The target is a YcbK family protein from Negativicutes, and the sequence shown may be a single domain of it. The binder is a nanobody (VHH) of 115 residues. Numbering is sequential along each chain and follows no antibody scheme.

Target sequence: MLSKYFYESELECKGYQRGNGCCNGLPADGMNVELMQKLDALREAVQRPVYVTSGYRCPIHNSKVSYATLSFHTKGMAADIYCDGMTVDELADKAVNIGFRGVERNYDMDYVHVDVRPEQYYFVHLNGADYECDGRGNII

Starting nanobody: QVQLQESGGGLVQAGGSLRLSCAASGSLSGLWIDTWYRQAPGKQREWVATMRQNGYKKYASSVEGRFTLSRDNAKNTVYLQMNSLKPEDTAVYYCNLLLGGINYWGQGTQVTVSS

Computed backbone of the complex, before any changes:
């Protein structure tokens, strides 16, 4: 297991399209330790499965259709997540309280992006566009 | 590589119905999320509906009660059933598949609702 609650397969790059040259693994240096510690803490706080739709994205996979939040996924410092039975706001509020410094509330696709970037940045994705927000998701 | 093909658009009178289809080709593995957007002339793209792999669904308030998502997993096809159509539903409708952190988009299908 990669951490207390997460297997390697949950965080591995999902780049299947090109086969060769697109990895199915983790970063050479592994996933960022702070990310994994905070994901475990979040898993404990919500007391239910945390589903990871995207963790590590290798540079090849990332370069094909990649936008806005891509640099932290390529560093093994980010994950896109959801929990059944929780709203985006409920999960994101928990993530903010855990201390994730990057948090996106994706209302369109009903998931939360979390990362451990150096400087805090919160935003919402709504009707196809990004808007900076405060720690409670209020657009500023 | 995943490719999406939309179909089912067309011209319909107000109060009518259409069913849009979004067929995915290629291998799907891992967790995915299906989303429909629409874009009317001169307007920004608008979120319409989203469905998770486990069947959880949510709809924009403007379409809730009139539009229904469903999926045929054997055909890798998502359907958007649109009932009680209104002129303001006129738009190009786009399907999106989020898989492995990548957004795959269809080409769009025109829906025109005449009064």
């Amino acid at each position: 297991m990669l951490s207390k609650y997460f297997y390697e397969s949950e965080l591995e790059c999902k780049g299947y399209q090109r086969g060769n040259g697109c990895c199915n693994g983790l970063p050479a240096d592994g996933m960022n330790v702070e990310l994994m510690q905070k994901l475990d803490a979040l898993r404990e706080a919500v007391q239910r499965p945390v589903y990871v739709t995207s963790g590590y994205r290798c540079p090849i996979h990332n370069s094909k259709v990649s936008y806005a939040t891509l640099s932290f996924h390529t560093k093994g410092m980010a994950a896109d997540i959801y929990c059944d039975g929780m709203t985006v706001d409920e999960l994101a509020d928990k993530a903010v309280n855990i201390g994730f410094r990057g948090v996106e509330r994706n209302y369109d696709m009903d998931y939360v992006h979390v990362d451990v970037r150096p400087e805090q940045y919160y935003f919402v994705h709504l009707n196809g566009a990004d808007y900076e927000c405060d720690g409670r998701g209020n657009i500023i | 590589q995943v490719q999406l093909q939309e179909s089912g658009g067309g011209l319909v009178q107000a109060g009518g119905s259409l069913r849009l289809s979004c067929a995915a080709s290629g291998s799907l593995s891992g967790l995915w999320i299906d989303t429909w957007y629409r874009q009317a002339p001169g307007k920004q793209r608008e979120w319409v509906a989203t469905m998770r792999q486990n069947g959880y669904k949510k709809y924009a308030s403007s379409v809730e009660g009139r539009f229904t998502l469903s999926r045929d997993n054997a055909k890798n096809t998502v359907y958007l059933q649109m009932n009680s159509l209104k002129p303001e539903d006129t738009a190009v409708y786009y399907c999106n598949l989020l898989l492995g952190g990548i957004n795959y988009w269809g080409q769009g299908t025109q829906v025109t609702v005449s009064s």

The site on the target spans strands bearing Y51, T53, Y82, D110 and Y111, the loop from Y107 to M109, and a helix containing H61. The nanobody meets it with all three CDRs and part of its framework. Every structure here is predicted, and every effect reflects a computed assessment of the interface, with nothing measured. Each trial is compared with the parent sequence, meaning the best design up to that point.

## Trial 1: R52Y

The CDR2 mutation R52Y is predicted to be severely damaging. In the parent sequence, R52 lies against target Y82, forms salt bridges with target D84 and D110, and hydrogen bonds to the D110 backbone. The variant cannot be placed on the target with confidence. A neutral, rigid ring is probably a poor substitute for a flexible cation beside these acidic residues.

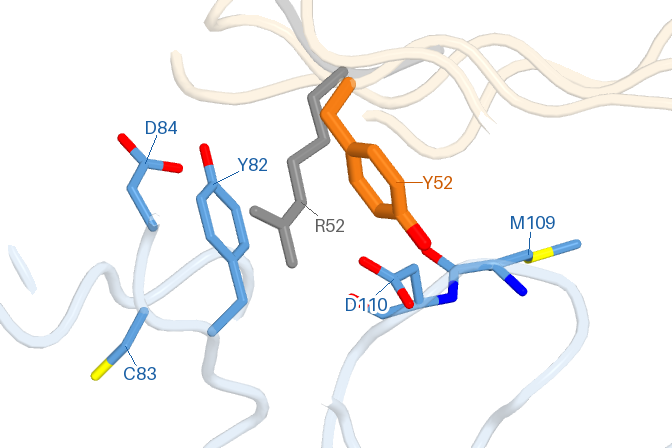
R52Y laid onto the parent pose near target Y82, D84 and D110, with the old side chain gray, the new one orange and target residues blue. Here and below, any dashes link polar atoms that lie close in one sampled model; the description keeps to bonds found in a majority of the models.

## Trial 2: G101M

With G101M in CDR3, computed binding goes down sharply. The glycine only grazes target T53, S54 and R57, and no reliable complex emerges with methionine. Glycine may be needed here because it takes up little room, or because it permits backbone angles that other residues resist.

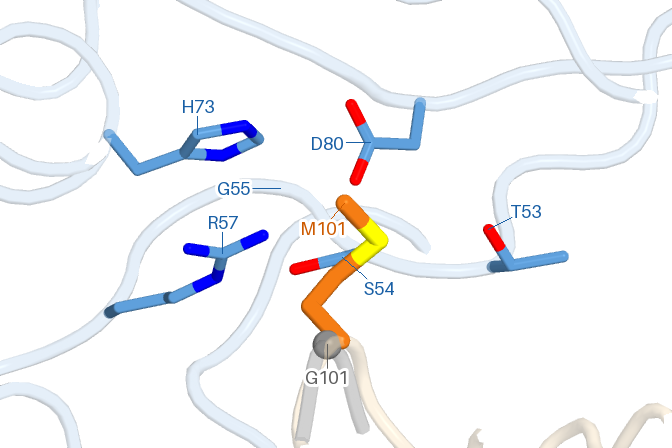
G101M laid onto the parent pose near target T53, S54 and R57.

## Trial 3: G101I

G101I ranks far lower than the parent sequence. The glycine's light contact with target T53, S54 and R57 again gives way to an uncertain pose. Isoleucine branches close to the backbone, so it could both crowd the target and restrict the loop.

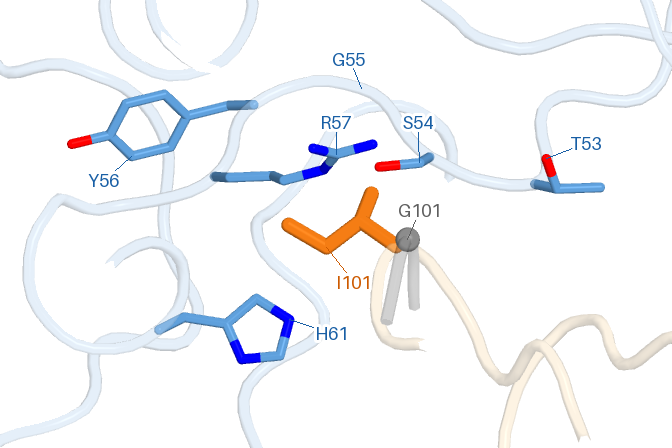
G101I laid onto the parent pose near target T53, S54, R57 and H61.

## Trial 4: G101Y

Predicted binding is greatly reduced by G101Y. Tyrosine could in principle stack against target R57, which the glycine just brushes, but the prediction settles on no dependable arrangement. Sparse contact at this position evidently need not mean there is space to fill.

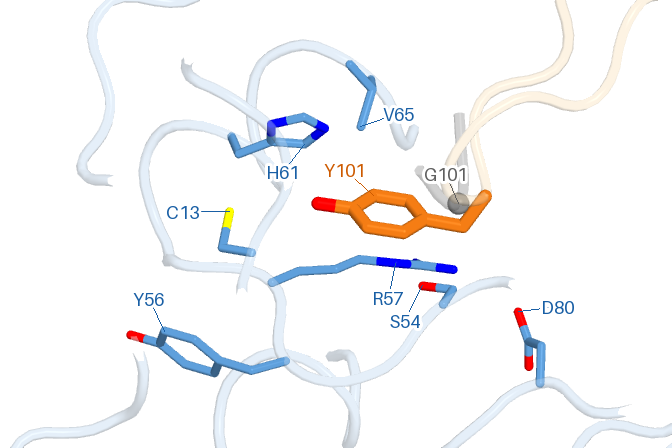
G101Y with target S54, R57, H61 and V65.

## Trial 5: K58H

K58H, in CDR2, is computed to be highly unfavorable. The lysine hydrogen bonds to the backbone of target Y107 and forms a salt bridge with target D110, whereas the histidine variant has no trustworthy pose. Histidine is shorter and mostly uncharged at neutral pH, so it probably cannot maintain both interactions.

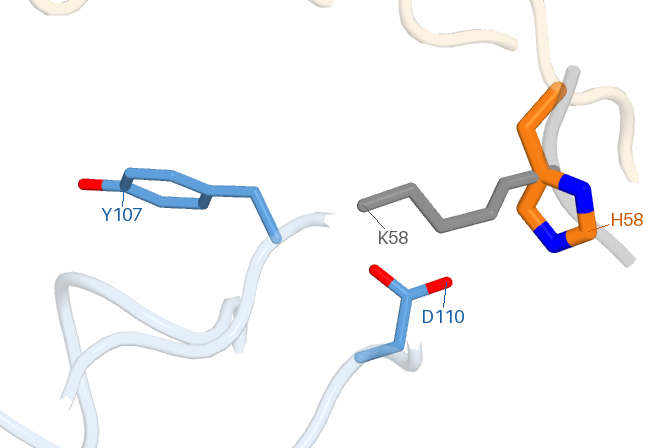
K58H with target Y107 and D110.

## Trial 6: R52K

Predicted binding is improved by R52K in CDR2. Lysine gives up the arginine's salt bridge to target D84 but keeps the contact with target Y82, as well as the salt bridge and backbone hydrogen bond to target D110, against which it now also packs. Elsewhere, nanobody T35 gains contact with target M109, and nanobody Y56 with D110.

Together with R52Y, this suggests that the position favors a positive charge, and that a slimmer cation lets its neighbors settle closer. R52K is carried forward.

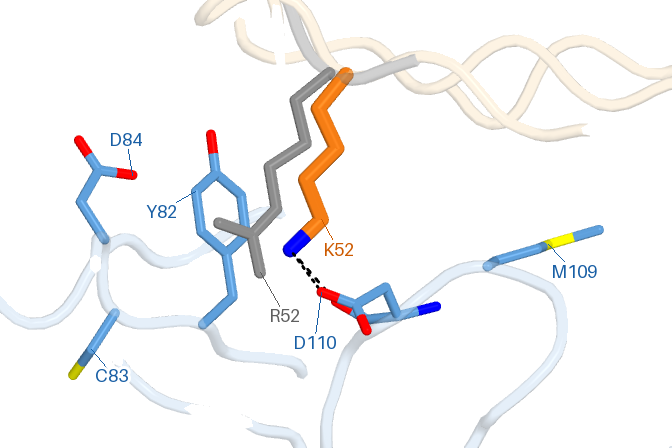
R52K with target Y82, D84 and D110.

## Trial 7: D34L

The CDR1 mutation D34L is predicted to be advantageous. Neither aspartate nor leucine touches the target consistently, so the contacts do not explain the gain. Leucine may support the local fold, or removing a negative charge may suit the site's acidic patch. The parent sequence now carries D34L and R52K.

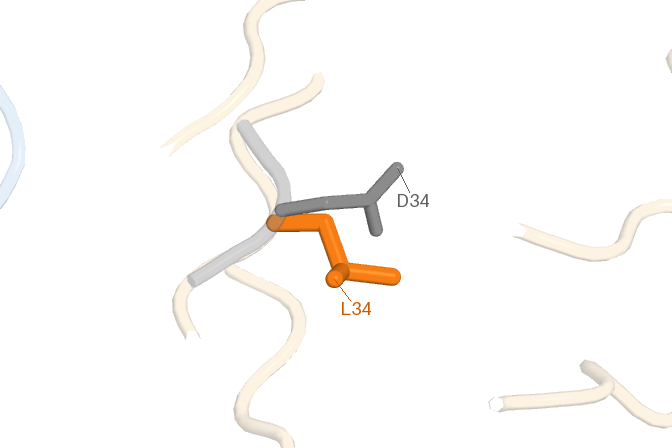
D34L, with no target residue close enough to be drawn.

## Trial 8: G100P

G100P in CDR3 ranks much lower. The backbone of G100 hydrogen bonds to target H61, and with proline the binding mode becomes uncertain. Proline lacks an amide hydrogen and tightly constrains the backbone, which may force the loop out of the shape that fits this site.

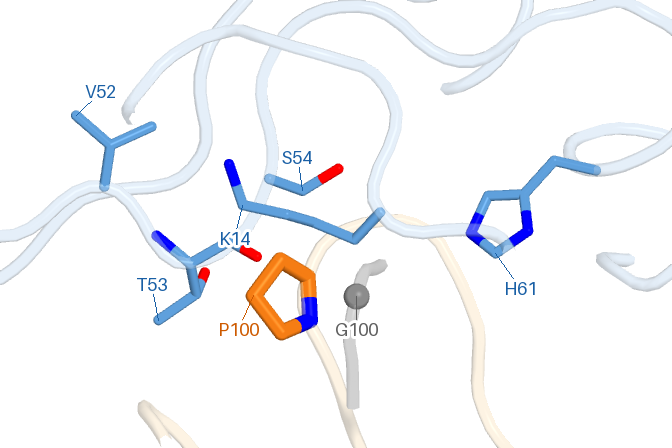
G100P laid onto the parent pose near target K14, T53 and H61.

## Trial 9: N96K

Computed binding goes down with N96K in CDR3. Asparagine makes only slight contact with target M109, while lysine packs against it. Nanobody G101 also gains a backbone-to-backbone hydrogen bond with target T53, but nanobody I102 loses contact with target K64. The added contacts may be outweighed by this shift in the loop, or by the cost of placing a charge beside a nonpolar side chain.

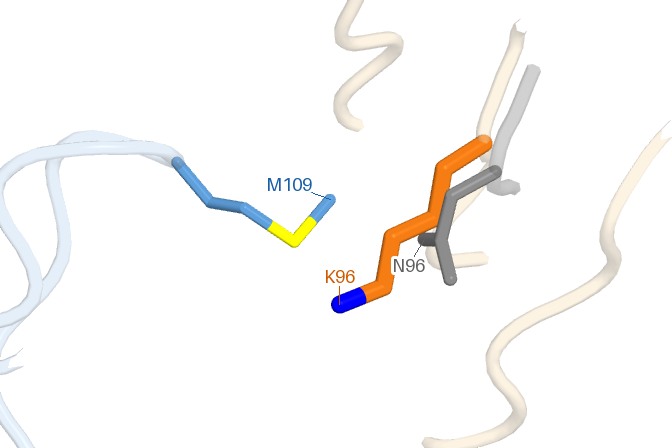
N96K with target M109.

## Trial 10: N96G

N96G is predicted to be very damaging. The marginal contact with target M109 disappears, which seems too small a loss to account for the result. Asparagine may help to hold the base of CDR3 in shape, a role that glycine would fill even less well than lysine.

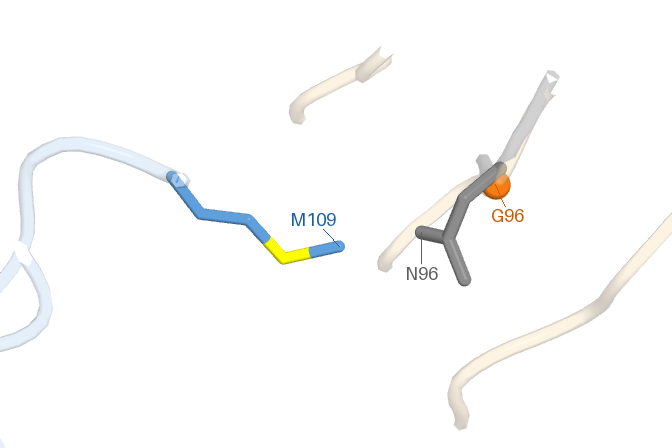
N96G with target M109.

## Trial 11: I33L

The conservative CDR1 mutation I33L is computed to be strongly unfavorable. Isoleucine rests against target M109 and Y111, but the leucine variant yields no reliable pose. Because the two residues are isomers of similar hydrophobicity, the position of the branch probably determines the fit.

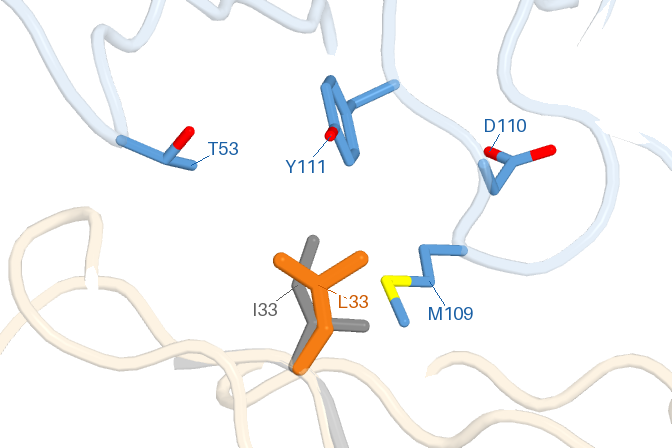
I33L laid onto the parent pose near target M109 and Y111.

## Trial 12: N54V

Predicted binding is reduced by N54V in CDR2. The asparagine's hydrogen bond to target D84 is replaced by valine packing on target Y51 and a backbone hydrogen bond to target Y82. At target D110, nanobody K58 gains packing while nanobody Y56 loses it. These exchanges apparently do not compensate for removing a polar partner of D84, which has already lost its salt bridge to nanobody position 52.

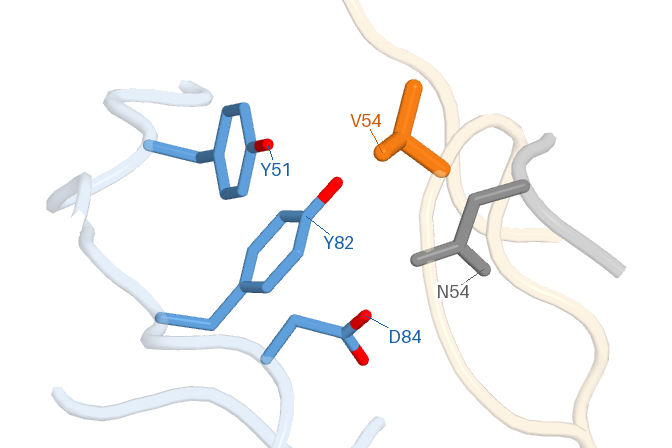
N54V with target Y51, Y82 and D84.

## Trial 13: T50S

T50S in CDR2 makes computed binding go down steeply. Serine preserves the hydrogen bond to the backbone of target D108 but loses the threonine's packing on target M109. The side chains differ by one methyl group, so that small nonpolar contact appears important, although the methyl may also help to orient the hydroxyl.

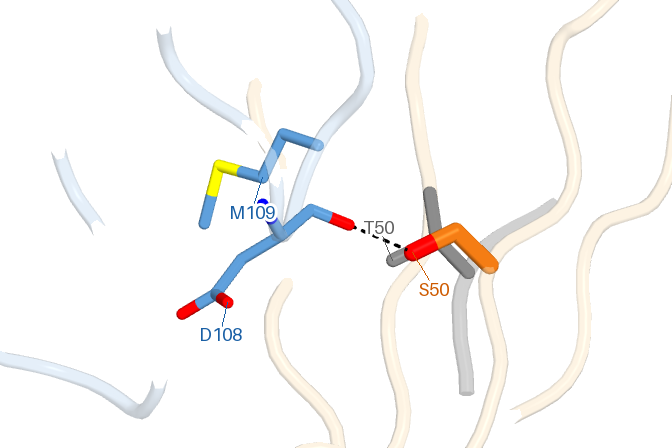
T50S with target D108 and M109.

## Trial 14: I102S

The CDR3 mutation I102S is predicted to be tolerated, ranking about level with the parent sequence. Isoleucine lies against target H61 and K64, whereas serine hydrogen bonds to H61. A polar contact seems able to stand in for nonpolar packing along this helix. With no clear gain, I102 is retained.

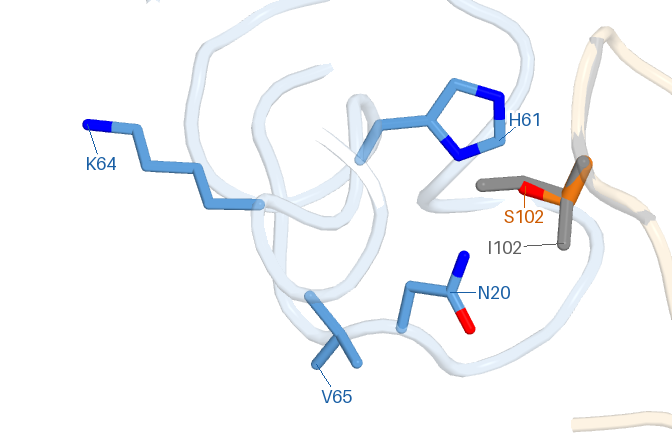
I102S with target H61, K64 and V65.

## Trial 15: L98R

L98R in CDR3 ranks higher than the parent sequence. Arginine keeps the leucine's packing on target M109 and Y111, and adds a salt bridge to target D80 and a hydrogen bond to Y111. Nanobody N96 also now packs against M109.

The aliphatic part of arginine appears to do the work of leucine while its charged tip reaches polar partners. That tip comes close to the positively charged target R57, but the new interactions seem to outweigh any repulsion. L98R joins D34L and R52K in the parent sequence.

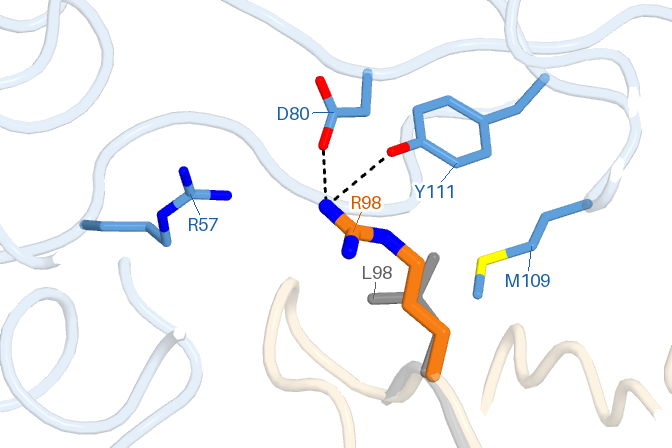
L98R with target R57, D80, M109 and Y111.

## Trial 16: G100W

Predicted binding is essentially unchanged by G100W. The backbone hydrogen bond to target H61 gives way to packing of tryptophan on target K14 and T53. Meanwhile, nanobody L31 loses contact with target Y51, and nanobody I33 with target Y111, so gains and losses may cancel. Since a large residue is accepted and the H61 bond is dispensable here, the effect of G100P more likely reflects backbone constraint. The parent sequence keeps G100.

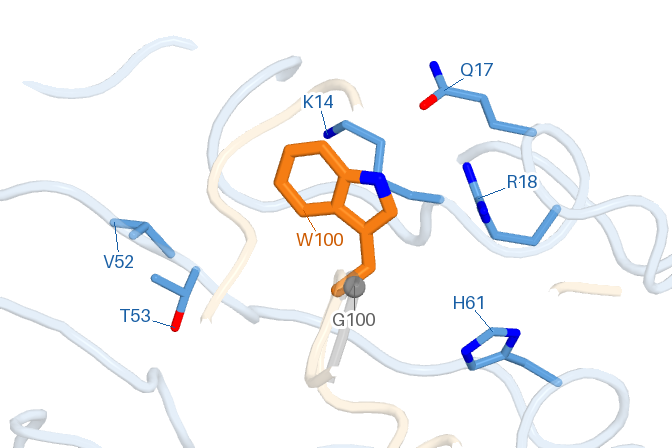
G100W with target K14, T53 and H61.

## Trial 17: R98K

R98K is computed to be unfavorable. Like arginine, lysine forms a salt bridge with target D80, packs on target M109 and Y111, hydrogen bonds to Y111 and sits near target R57. The contacts therefore do not explain the difference. The broader guanidinium group may bridge D80 and Y111 with better geometry, and R98 stays.

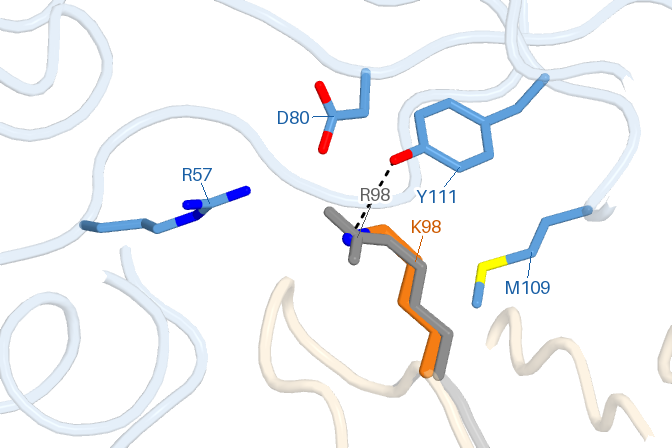
R98K with target R57, D80, M109 and Y111.

## Trial 18: G101L

G101L is predicted to be severely damaging. Glycine lightly touches target T53, S54, R57 and V65, and leucine leaves the complex without a well-defined pose. The result matches those for methionine, isoleucine and tyrosine, despite the intervening changes to the parent sequence. All four are bulky, so limited space and a need for glycine's backbone freedom remain equally plausible.

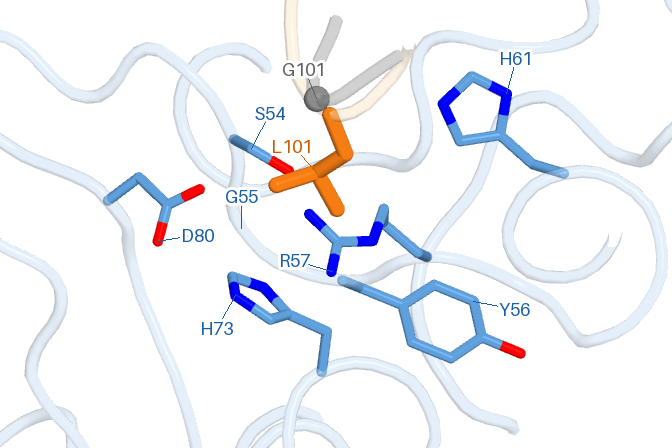
G101L laid onto the parent pose near target S54, R57, H61 and D80.

## Final design

The best design overall comes from trial 15 and combines D34L, R52K and L98R. It ranks far higher than the starting nanobody, and its interface is predicted with confidence.

Final nanobody: QVQLQESGGGLVQAGGSLRLSCAASGSLSGLWILTWYRQAPGKQREWVATMKQNGYKKYASSVEGRFTLSRDNAKNTVYLQMNSLKPEDTAVYYCNLRLGGINYWGQGTQVTVSS

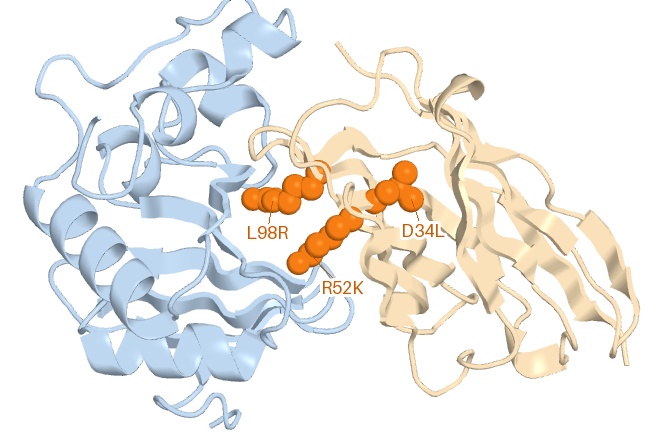
The whole final complex, with the target pale blue, the nanobody pale orange and the side chains that differ from the start as orange spheres.

## What the target wants from a binder

The predictions favor closely fitted packing around target M109 and Y111, with the branched side chains of nanobody I33 and T50 preserved and asparagine at position 96. Framework residues Y37 and W47 hydrogen bond to target D108, although neither is tested by mutation.

Around this center, the predictions favor a specific partner for each acidic residue. Target D110 is matched by lysines at nanobody positions 52 and 58, target D80 by arginine at 98, and target D84 by asparagine at 54. Lysine and arginine are not interchangeable, since position 52 prefers the former and 98 the latter. Away from direct contact, leucine is favored over aspartate at 34.

Nanobody positions 100 and 102 allow some freedom, accepting tryptophan and serine respectively without predicted gain. The changes to avoid are a bulky residue in place of G101, proline at 100, aromatic replacements for the cations at 52 and 58, valine at 54, and even small alterations to the side chains that pack around target M109 from positions 33 and 50.